Designing a nanobody against a Brevibacterium LGFP repeat protein

The target is an LGFP repeat-containing protein from Brevibacterium, or possibly one domain of it. The binder is a 116-residue nanobody, numbered sequentially along its chain rather than by an antibody convention.

Target sequence: MSGIISYSAGTGAWSIYGPIGRAWKADGWERSAARLPTSNQDCGLIRGGCYQKFEGGSMHWTQSTGAHFTQGRIQRAWRTQGYERGRLGYPTSDEYSSGANKRQNYEGGYILWSSKAGARIFYS

Starting nanobody: QVQLVESGGGLVQPRGSLRLSCAASGFTFSIAAMSWYRQAPGKEREMVSTISHNGSSTNYSDSVKGRFTISRDNAKNTVYLHMNSLKPEDTAVYYCNAYEGPNRPWGQGTQVTVSS

The predicted pose of the binder on its target:
Amino acid sequence: MSGIISYSAGTGAWSIYGPIGRAWKADGWERSAARLPTSNQDCGLIRGGCYQKFEGGSMHWTQSTGAHFTQGRIQRAWRTQGYERGRLGYPTSDEYSSGANKRQNYEGGYILWSSKAGARIFYS
Amino acid sequence: QVQLVESGGGLVQPRGSLRLSCAASGFTFSIAAMSWYRQAPGKEREMVSTISHNGSSTNYSDSVKGRFTISRDNAKNTVYLHMNSLKPEDTAVYYCNAYEGPNRPWGQGTQVTVSS
């Protein structure tokens, strides 16, 4: 597992490695929606999960779900449920368009968002 | 600044019951999901239960499902863990935790001991 150090005067120095690092690079490095990391990776999450904070949001990984980025109004809704600790668990997809909504899937359901309806949480 | 104070632990016989409380301050409680964790001697801290910010959704570890109930009172900034059908395996220090504030704060915990 090879890693690099991300540095900027505004965000500081943080490591990038492993599946989260690969997903961030595949999304376009600092030009992605995540922009630059703002923490090191923390792998102390339940069920063997890891996460890393970024300027634009957070990336969470487990062996079964893969690495997925959460941001904005969908992430805020997920936060109110306890992030990975809640009934939804970890994200299983990136955010994607679904008709007039943005959608993100989780182990225990999904979240929809639209400007008209706001964020709505559906448990499976 | 963030404070979490657990209470209600004690010594109890098997199949007994206890109610734990966690008083929270220093953050906006009503938008924060809350969790209970426990740590037995020589073991890693493990999640027991989580409740959403408004109480509408709960999650439990398999080891406590059907026996423990998490609840909250946002007017009192308090989260509870109602423990029934206690077993010796439930002996641990119990902690509440929030995923809000500048860090992931932990309190000092409250000891629950279930006699064997």
């Amino acid at each position: 597992m090879s890693g690099i150090i991300s540095y900027s005067a505004g965000t500081g120095a943080w490591s990038i490695y492993g599946p989260i690092g690969r997903a961030w690079k595949a999304d376009g490095w600092e030009r992605s929606a995540a922009r630059l990391p703002t923490s090191n990776q923390d792998c102390g999450l339940i069920r063997g999960g890891c996460y890393q904070k970024f300027e634009g949001g957070s990336m969470h990984w487990t062996q079964s779900t893969g690495a997925h980025f959460t941001q904005g109004r969908i992430q805020r809704a997920w936060r109110t449920q306890g992030y990975e600790r809640g009934r939804l668990g970890y994200p299983t997809s990136d955010e994607y368009s679904s008709g007039a909504n943005k959608r993100q899937n989780y182990e225990g359901g999904y979240i929809l968002w639209s400007s008209k309806a706001g964020a709505r949480i559906f448990y499976s | 600044q963030v404070q979490l104070v657990e209470s209600g632990g004690g010594l109890v016989q098997p199949r007994g019951s206890l109610r734990l409380s966690c008083a929270a301050s220093g953050f906006t409680f009503s938008i924060a999901a809350m969790s209970w964790y426990r740590q037995a001697p020589g073991k890693e801290r493990e999640m027991v239960s989580t409740i959403s910010h408004n109480g509408s959704s709960t999650n439990y570890s398999d080891s406590v499902k059907g026996r423990f109930t998490i609840s909250r009172d946002n007017a009192k900034n308090t989260v509870y863990l109602h423990m029934n059908s206690l077993k010796p395996e439930d002996t641990a220090v119990y902690y509440c935790n929030a995923y809000e504030g500048p860090n992931r704060p932990w309190g000092q915990g409250t000891q629950v001991t279930v006699s064997s």

The site on the target includes helical residues Q75 and R79 to Q81, loop residues I46, G82, Y83 and R85 to R87, and strand residues Y51, K53, S58, H60 and Y123. Every structure and binding outcome here comes from a model, and none has been measured. Each trial alters the current lead, the best design so far, which at first is the starting nanobody.

Trial 1 makes the replacement H53L in CDR2, where the histidine rests against target T80 and hydrogen-bonds to its backbone. With H53L present, predicted binding appears greatly diminished. The model finds no reliable pose, perhaps because a leucine side chain cannot hydrogen-bond.

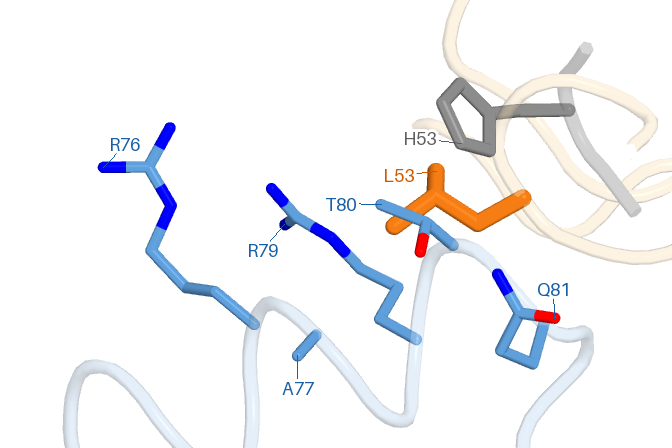
H53L (old side chain gray, new orange) overlaid on the earlier pose near target R79, T80 and Q81 (blue). Throughout, dashed lines are the polar contacts of just the one model drawn; a bond that most other predictions lack is treated as absent in the text.

Trial 2 makes S35Y in CDR1, where the serine only grazes target R85. Modelled binding after S35Y is far worse than that of the current lead. No convincing complex forms, and the large ring may crowd the arginine.

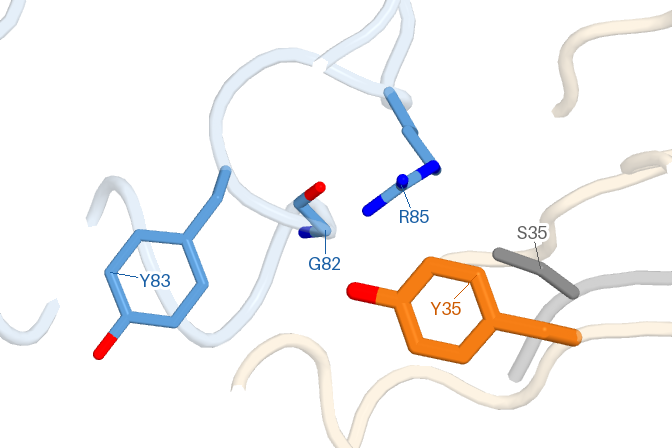
S35Y with target G82, Y83 and R85.

Trial 3 makes Y99Q in CDR3, where the tyrosine lies against target Y83 and R85. If tested, Y99Q is expected to come out far behind the current lead. Its placement is uncertain; a flexible amide may fit poorly between those residues.

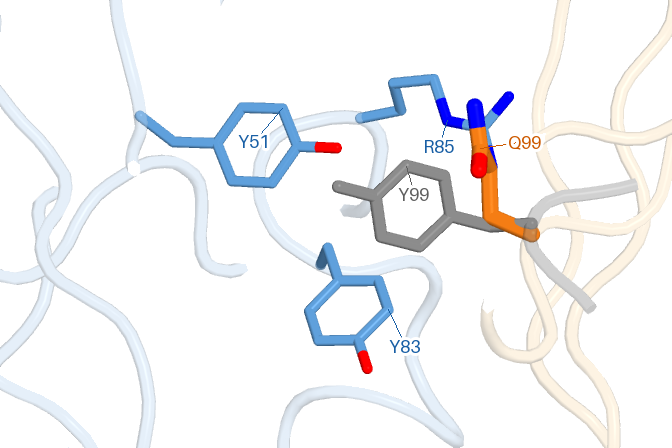
Y99Q with target Y51, Y83 and R85.

Trial 4 makes R104L in CDR3. The arginine forms a salt bridge with target D42, and both touches and hydrogen-bonds to target Y51. Predicted affinity goes sharply down, with no dependable pose. Losing the charge and the hydrogen-bond donors is a plausible cause.

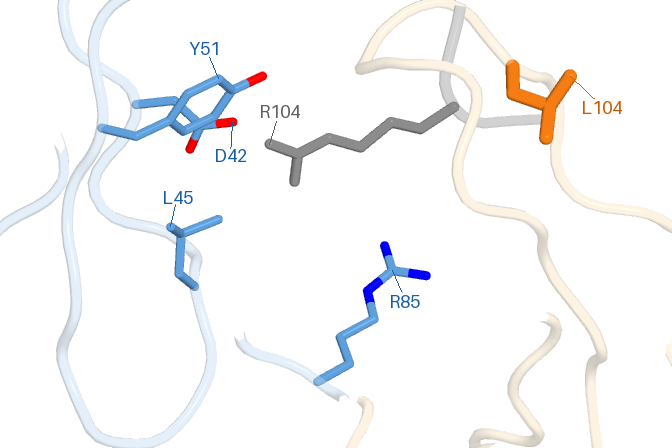
R104L overlaid on the earlier pose near target D42, Y51 and R85.

Trial 5 makes E100P in CDR3, replacing a glutamate that forms a salt bridge with target R79. Computed binding strength seems far lower than for the current lead. The model cannot settle on a complex. Proline removes the charge and restricts the backbone, and either could matter.

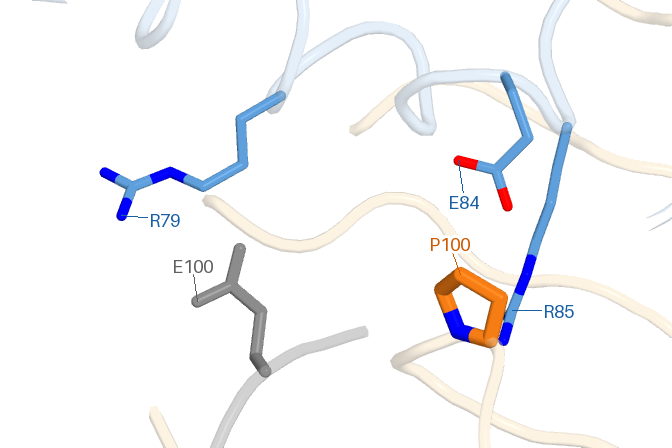
E100P overlaid on the earlier pose near target R79, E84 and R85.

Trial 6 makes S35A, again at the serine that brushes target R85. In the presence of S35A, modelled binding appears much weaker, and the pose is unresolved. Since larger and smaller replacements both fare badly, crowding cannot be the whole story. The hydroxyl may support the nanobody's own structure, but the contacts do not explain it.

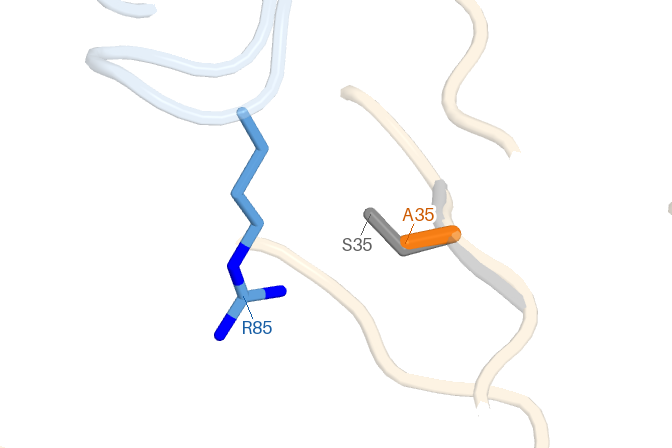
S35A overlaid on the earlier pose near target R85.

Trial 7 makes Y99L at the tyrosine lying against target Y83 and R85. Predicted binding after Y99L is much worse than that of the current lead. No trustworthy pose emerges, suggesting that hydrophobicity alone does not satisfy this position.

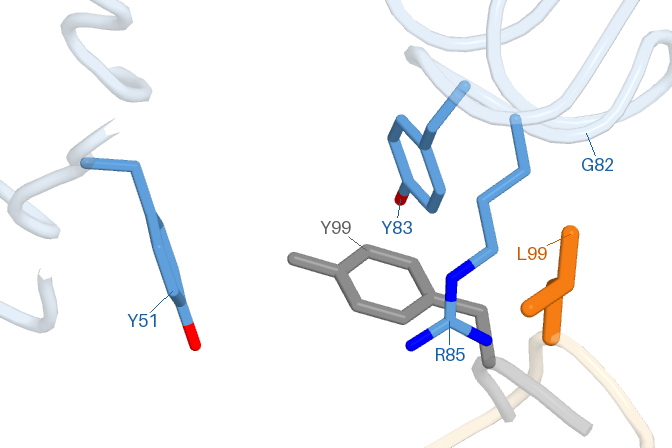
Y99L with target G82, Y83 and R85.

Trial 8 makes S57D in CDR2, where the serine touches and hydrogen-bonds to target Y123. This variant is expected to finish well behind the current lead. The model cannot place it reliably. Aspartate cannot donate a hydrogen bond as serine can, and its charge may be costly to bury.

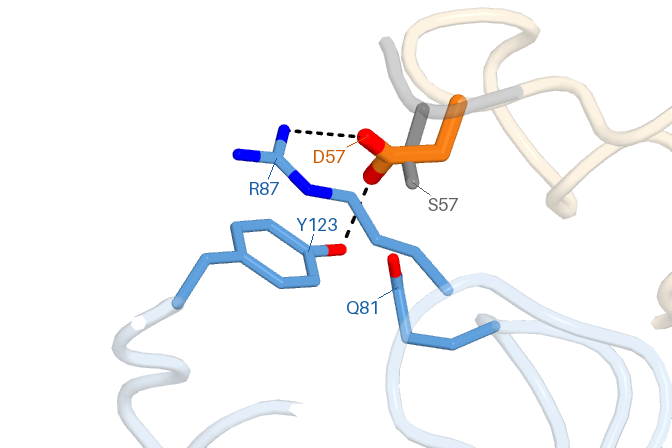
S57D with target Q81, R87 and Y123.

Trial 9 makes S52T/H53L in CDR2. The serine sits against target Q81, and the histidine bonds to the backbone of target T80. Computed affinity drops steeply, and no clear pose remains. H53L already does this alone, so we learn only that S52T does not rescue it.

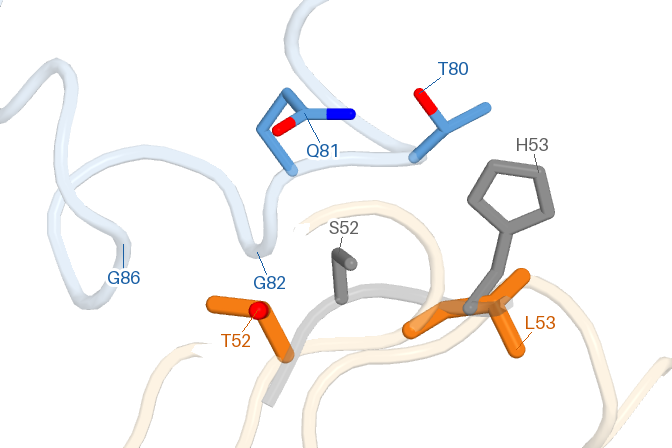
S52T/H53L with target T80, Q81 and G82.

Trial 10 makes A33H/H53N. The CDR1 alanine skims target R79 to G82, while the histidine holds target T80. Predicted binding strength seems far below that of the current lead, with no secure placement. The new histidine may crowd the helix, or asparagine may substitute poorly at 53; the pair cannot tell us which.

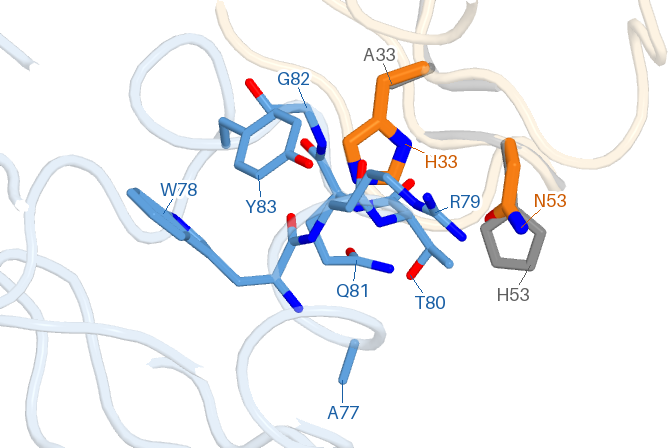
A33H/H53N overlaid on the earlier pose near target R79, T80, Q81 and G82.

Trial 11 makes S52D at the serine resting against target Q81. With S52D, computed binding appears greatly reduced. The complex is poorly defined, possibly because a carboxylate here loses water without gaining a positive partner.

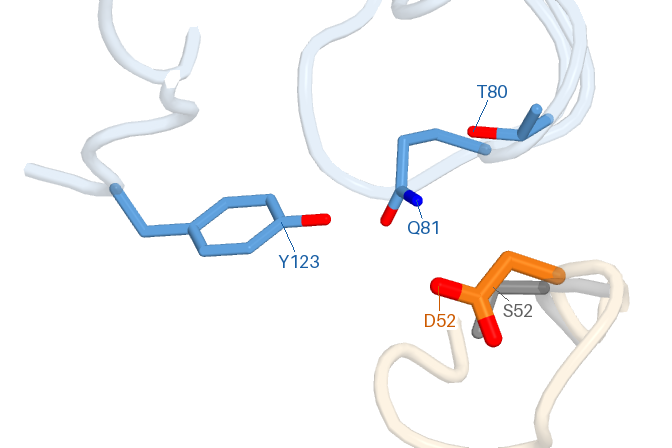
S52D overlaid on the earlier pose near target T80, Q81 and Y123.

Trial 12 makes T50N in CDR2, where the threonine leans against target R85. Modelled binding after T50N is better than that of the current lead, so the replacement is carried forward. The asparagine keeps the R85 contact and adds a hydrogen bond to the backbone of target Q81, which its longer reach probably allows. Elsewhere, binder A33 settles against Q81, binder M47 against R85, and binder R104 gains a salt bridge with target E84. In exchange, binder S57 loses its close fit with target Y123, and binder N59 its bond to the target G86 backbone.

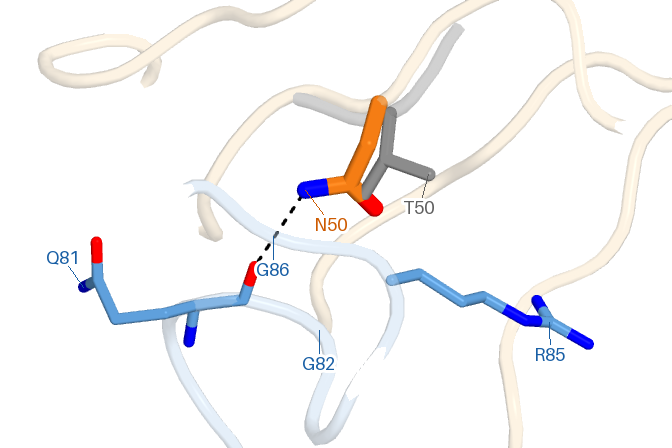
T50N with target Q81, G82, R85 and G86.

Trial 13 makes A98L/Y99E in CDR3. The alanine hardly reaches target R85, while the tyrosine now contacts target Y83, E84 and R85, hydrogen-bonding to the last two. If tested, the pair should fall far behind the current lead, the model predicts. No credible pose appears. Leucine may be too bulky, or glutamate may be repelled by E84, but neither is isolated.

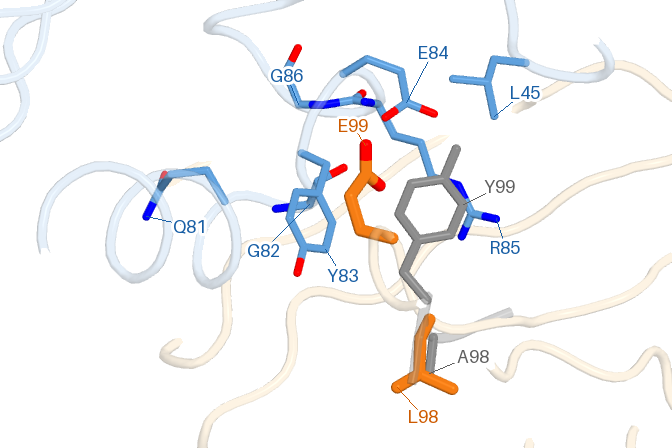
A98L/Y99E overlaid on the earlier pose near target Y83, E84 and R85.

Trial 14 makes Y99S/P102G in CDR3. The tyrosine spans target Y83 to R85, and the proline has no lasting target contact. Predicted affinity goes up, and both replacements join the current lead. The serine touches Y83 and hydrogen-bonds to the backbone of target R79, the glycine brushes target Y51 and K53, and binder R104 no longer lies against Y51. A smaller side chain and a freer backbone may together let the loop reseat. Neither earns the credit alone, but an aromatic ring at 99 is evidently dispensable in this setting.

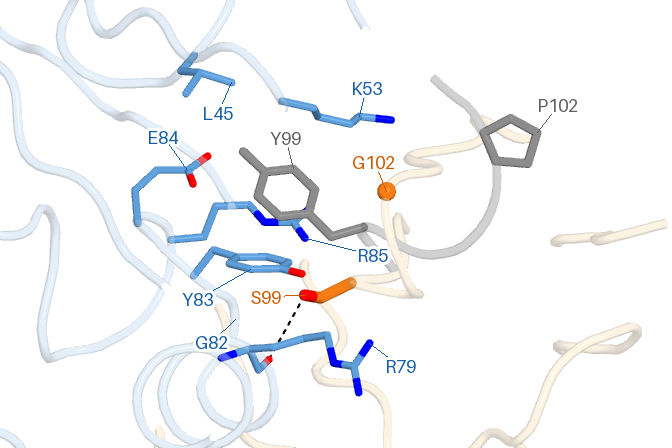
Y99S/P102G with target K53, R79, Y83 and R85.

Trial 15 makes S99L, replacing the serine that touches target Y83 and bonds to the target R79 backbone. Modelled binding strength seems much lower than for the current lead, and the pose becomes unreliable. Leucine now fares badly in two settings. Tyrosine and serine, the residues tolerated here, share a hydroxyl, which may matter more than size.

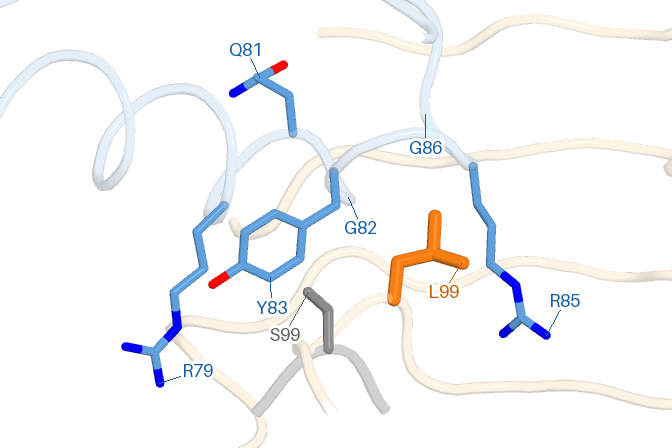
S99L with target R79, Y83 and R85.

Trial 16 makes N97Q in CDR3, where the asparagine hydrogen-bonds to target R85. In the presence of N97Q, predicted binding appears strongly diminished. Glutamine still bonds to R85, so the contacts do not explain the loss; its extra length may strain the arrangement.

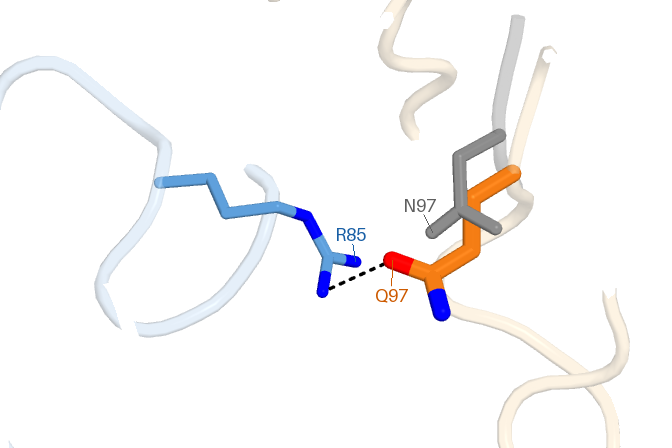
N97Q with target R85.

Trial 17 makes A33D at the alanine now resting against target Q81. Computed binding after A33D is far worse than that of the current lead. No firm pose is found. A larger, charged group probably fits badly so near the target backbone.

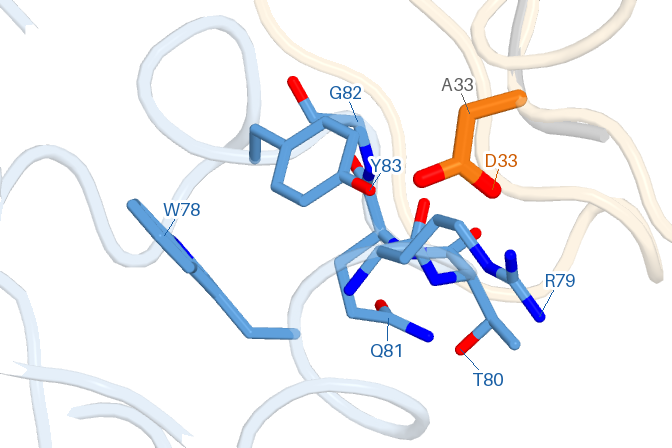
A33D overlaid on the earlier pose near target R79, Q81 and G82.

Trial 18 makes G101E/G102S in CDR3. The first glycine grazes target Y83, and the second grazes target Y51 and K53. This pair is expected to land far behind the current lead. The glutamate only just reaches target R79, although the serine lies against Y51 and bonds to it through its backbone, and binder S99 gains contact with target G82. Added contacts need not mean a better design, and losing either glycine could constrain the loop.

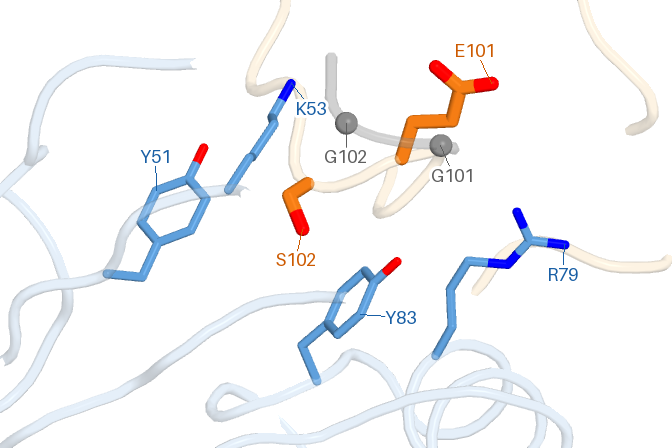
G101E/G102S with target Y51, K53, R79 and Y83.

Trial 19 makes G101E alone, at the glycine that grazes target Y83. Predicted affinity rises, and this variant becomes the current lead. The glutamate nestles against target Y51, K53 and Y83 and hydrogen-bonds to target S58; the lysine's positive charge probably suits it. Binder S99 now touches target G82 and R85, and the backbone of binder E100 bonds to R85. Binder Y37 loses its snug contact with R85, N97 its hydrogen bond to R85, and S99 its bond to the target R79 backbone. Comparison with trial 18 implicates G102S in that loss, suggesting that the glutamate needs a neighboring glycine to reach this pocket.

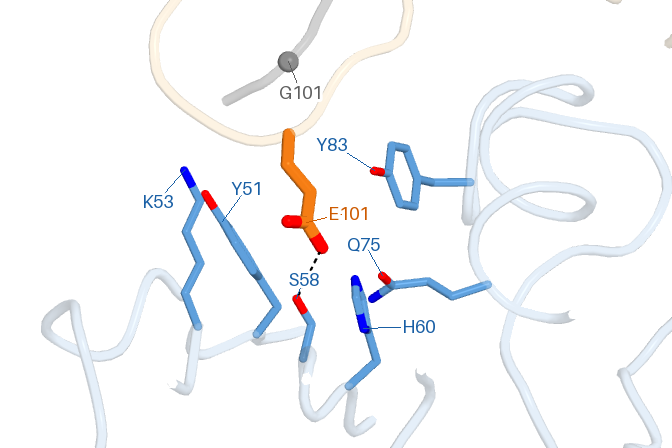
G101E, with the old binder overlaid on the new pose, near target Y51, K53, S58 and Y83.

The best design overall carries T50N/Y99S/G101E/P102G. It is predicted to bind far better than the starting nanobody, with a confidently modelled interface.

Final nanobody: QVQLVESGGGLVQPRGSLRLSCAASGFTFSIAAMSWYRQAPGKEREMVSNISHNGSSTNYSDSVKGRFTISRDNAKNTVYLHMNSLKPEDTAVYYCNASEEGNRPWGQGTQVTVSS

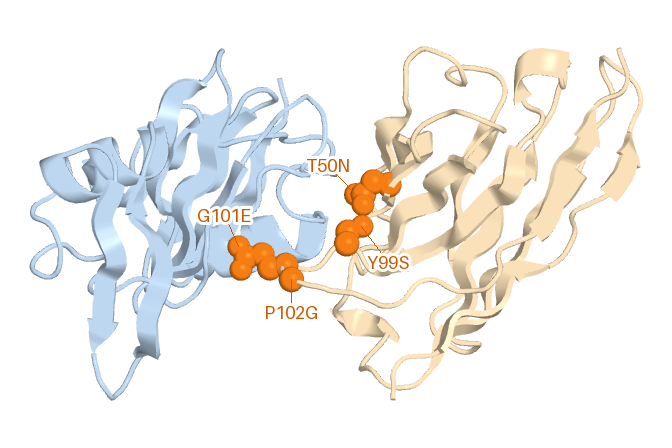
The final complex, with the target pale blue, the binder pale orange and the changed side chains as orange spheres.

The predictions favor a binder that grips the target stretch from R79 to R87, with many hydrogen bonds to its backbone. In CDR2, that means histidine at 53 for target T80, asparagine at 50 for Q81 and R85, and small, uncharged serines at 52 and 57 beside Q81 and Y123. Binder N59 and M47 also contribute contacts, though neither is varied. In CDR3, the predictions favor serine at 99 together with glycine at 102, glutamate at 100 to pair with target R79, and glutamate at 101 among target Y51, K53, S58 and Y83.

They also favor keeping binder A33 small and leaving S35, N97 and R104 alone, even though those last three show no clear contacts in the final interface. Replacements to avoid include leucine at 53, 99 or 104, glutamine at 97 or 99, proline at 100, and serine at 102 beside E101. Negative charge appears useful where it meets a target arginine or lysine, but aspartate at binder positions 33, 52 or 57 is predicted to cost a great deal.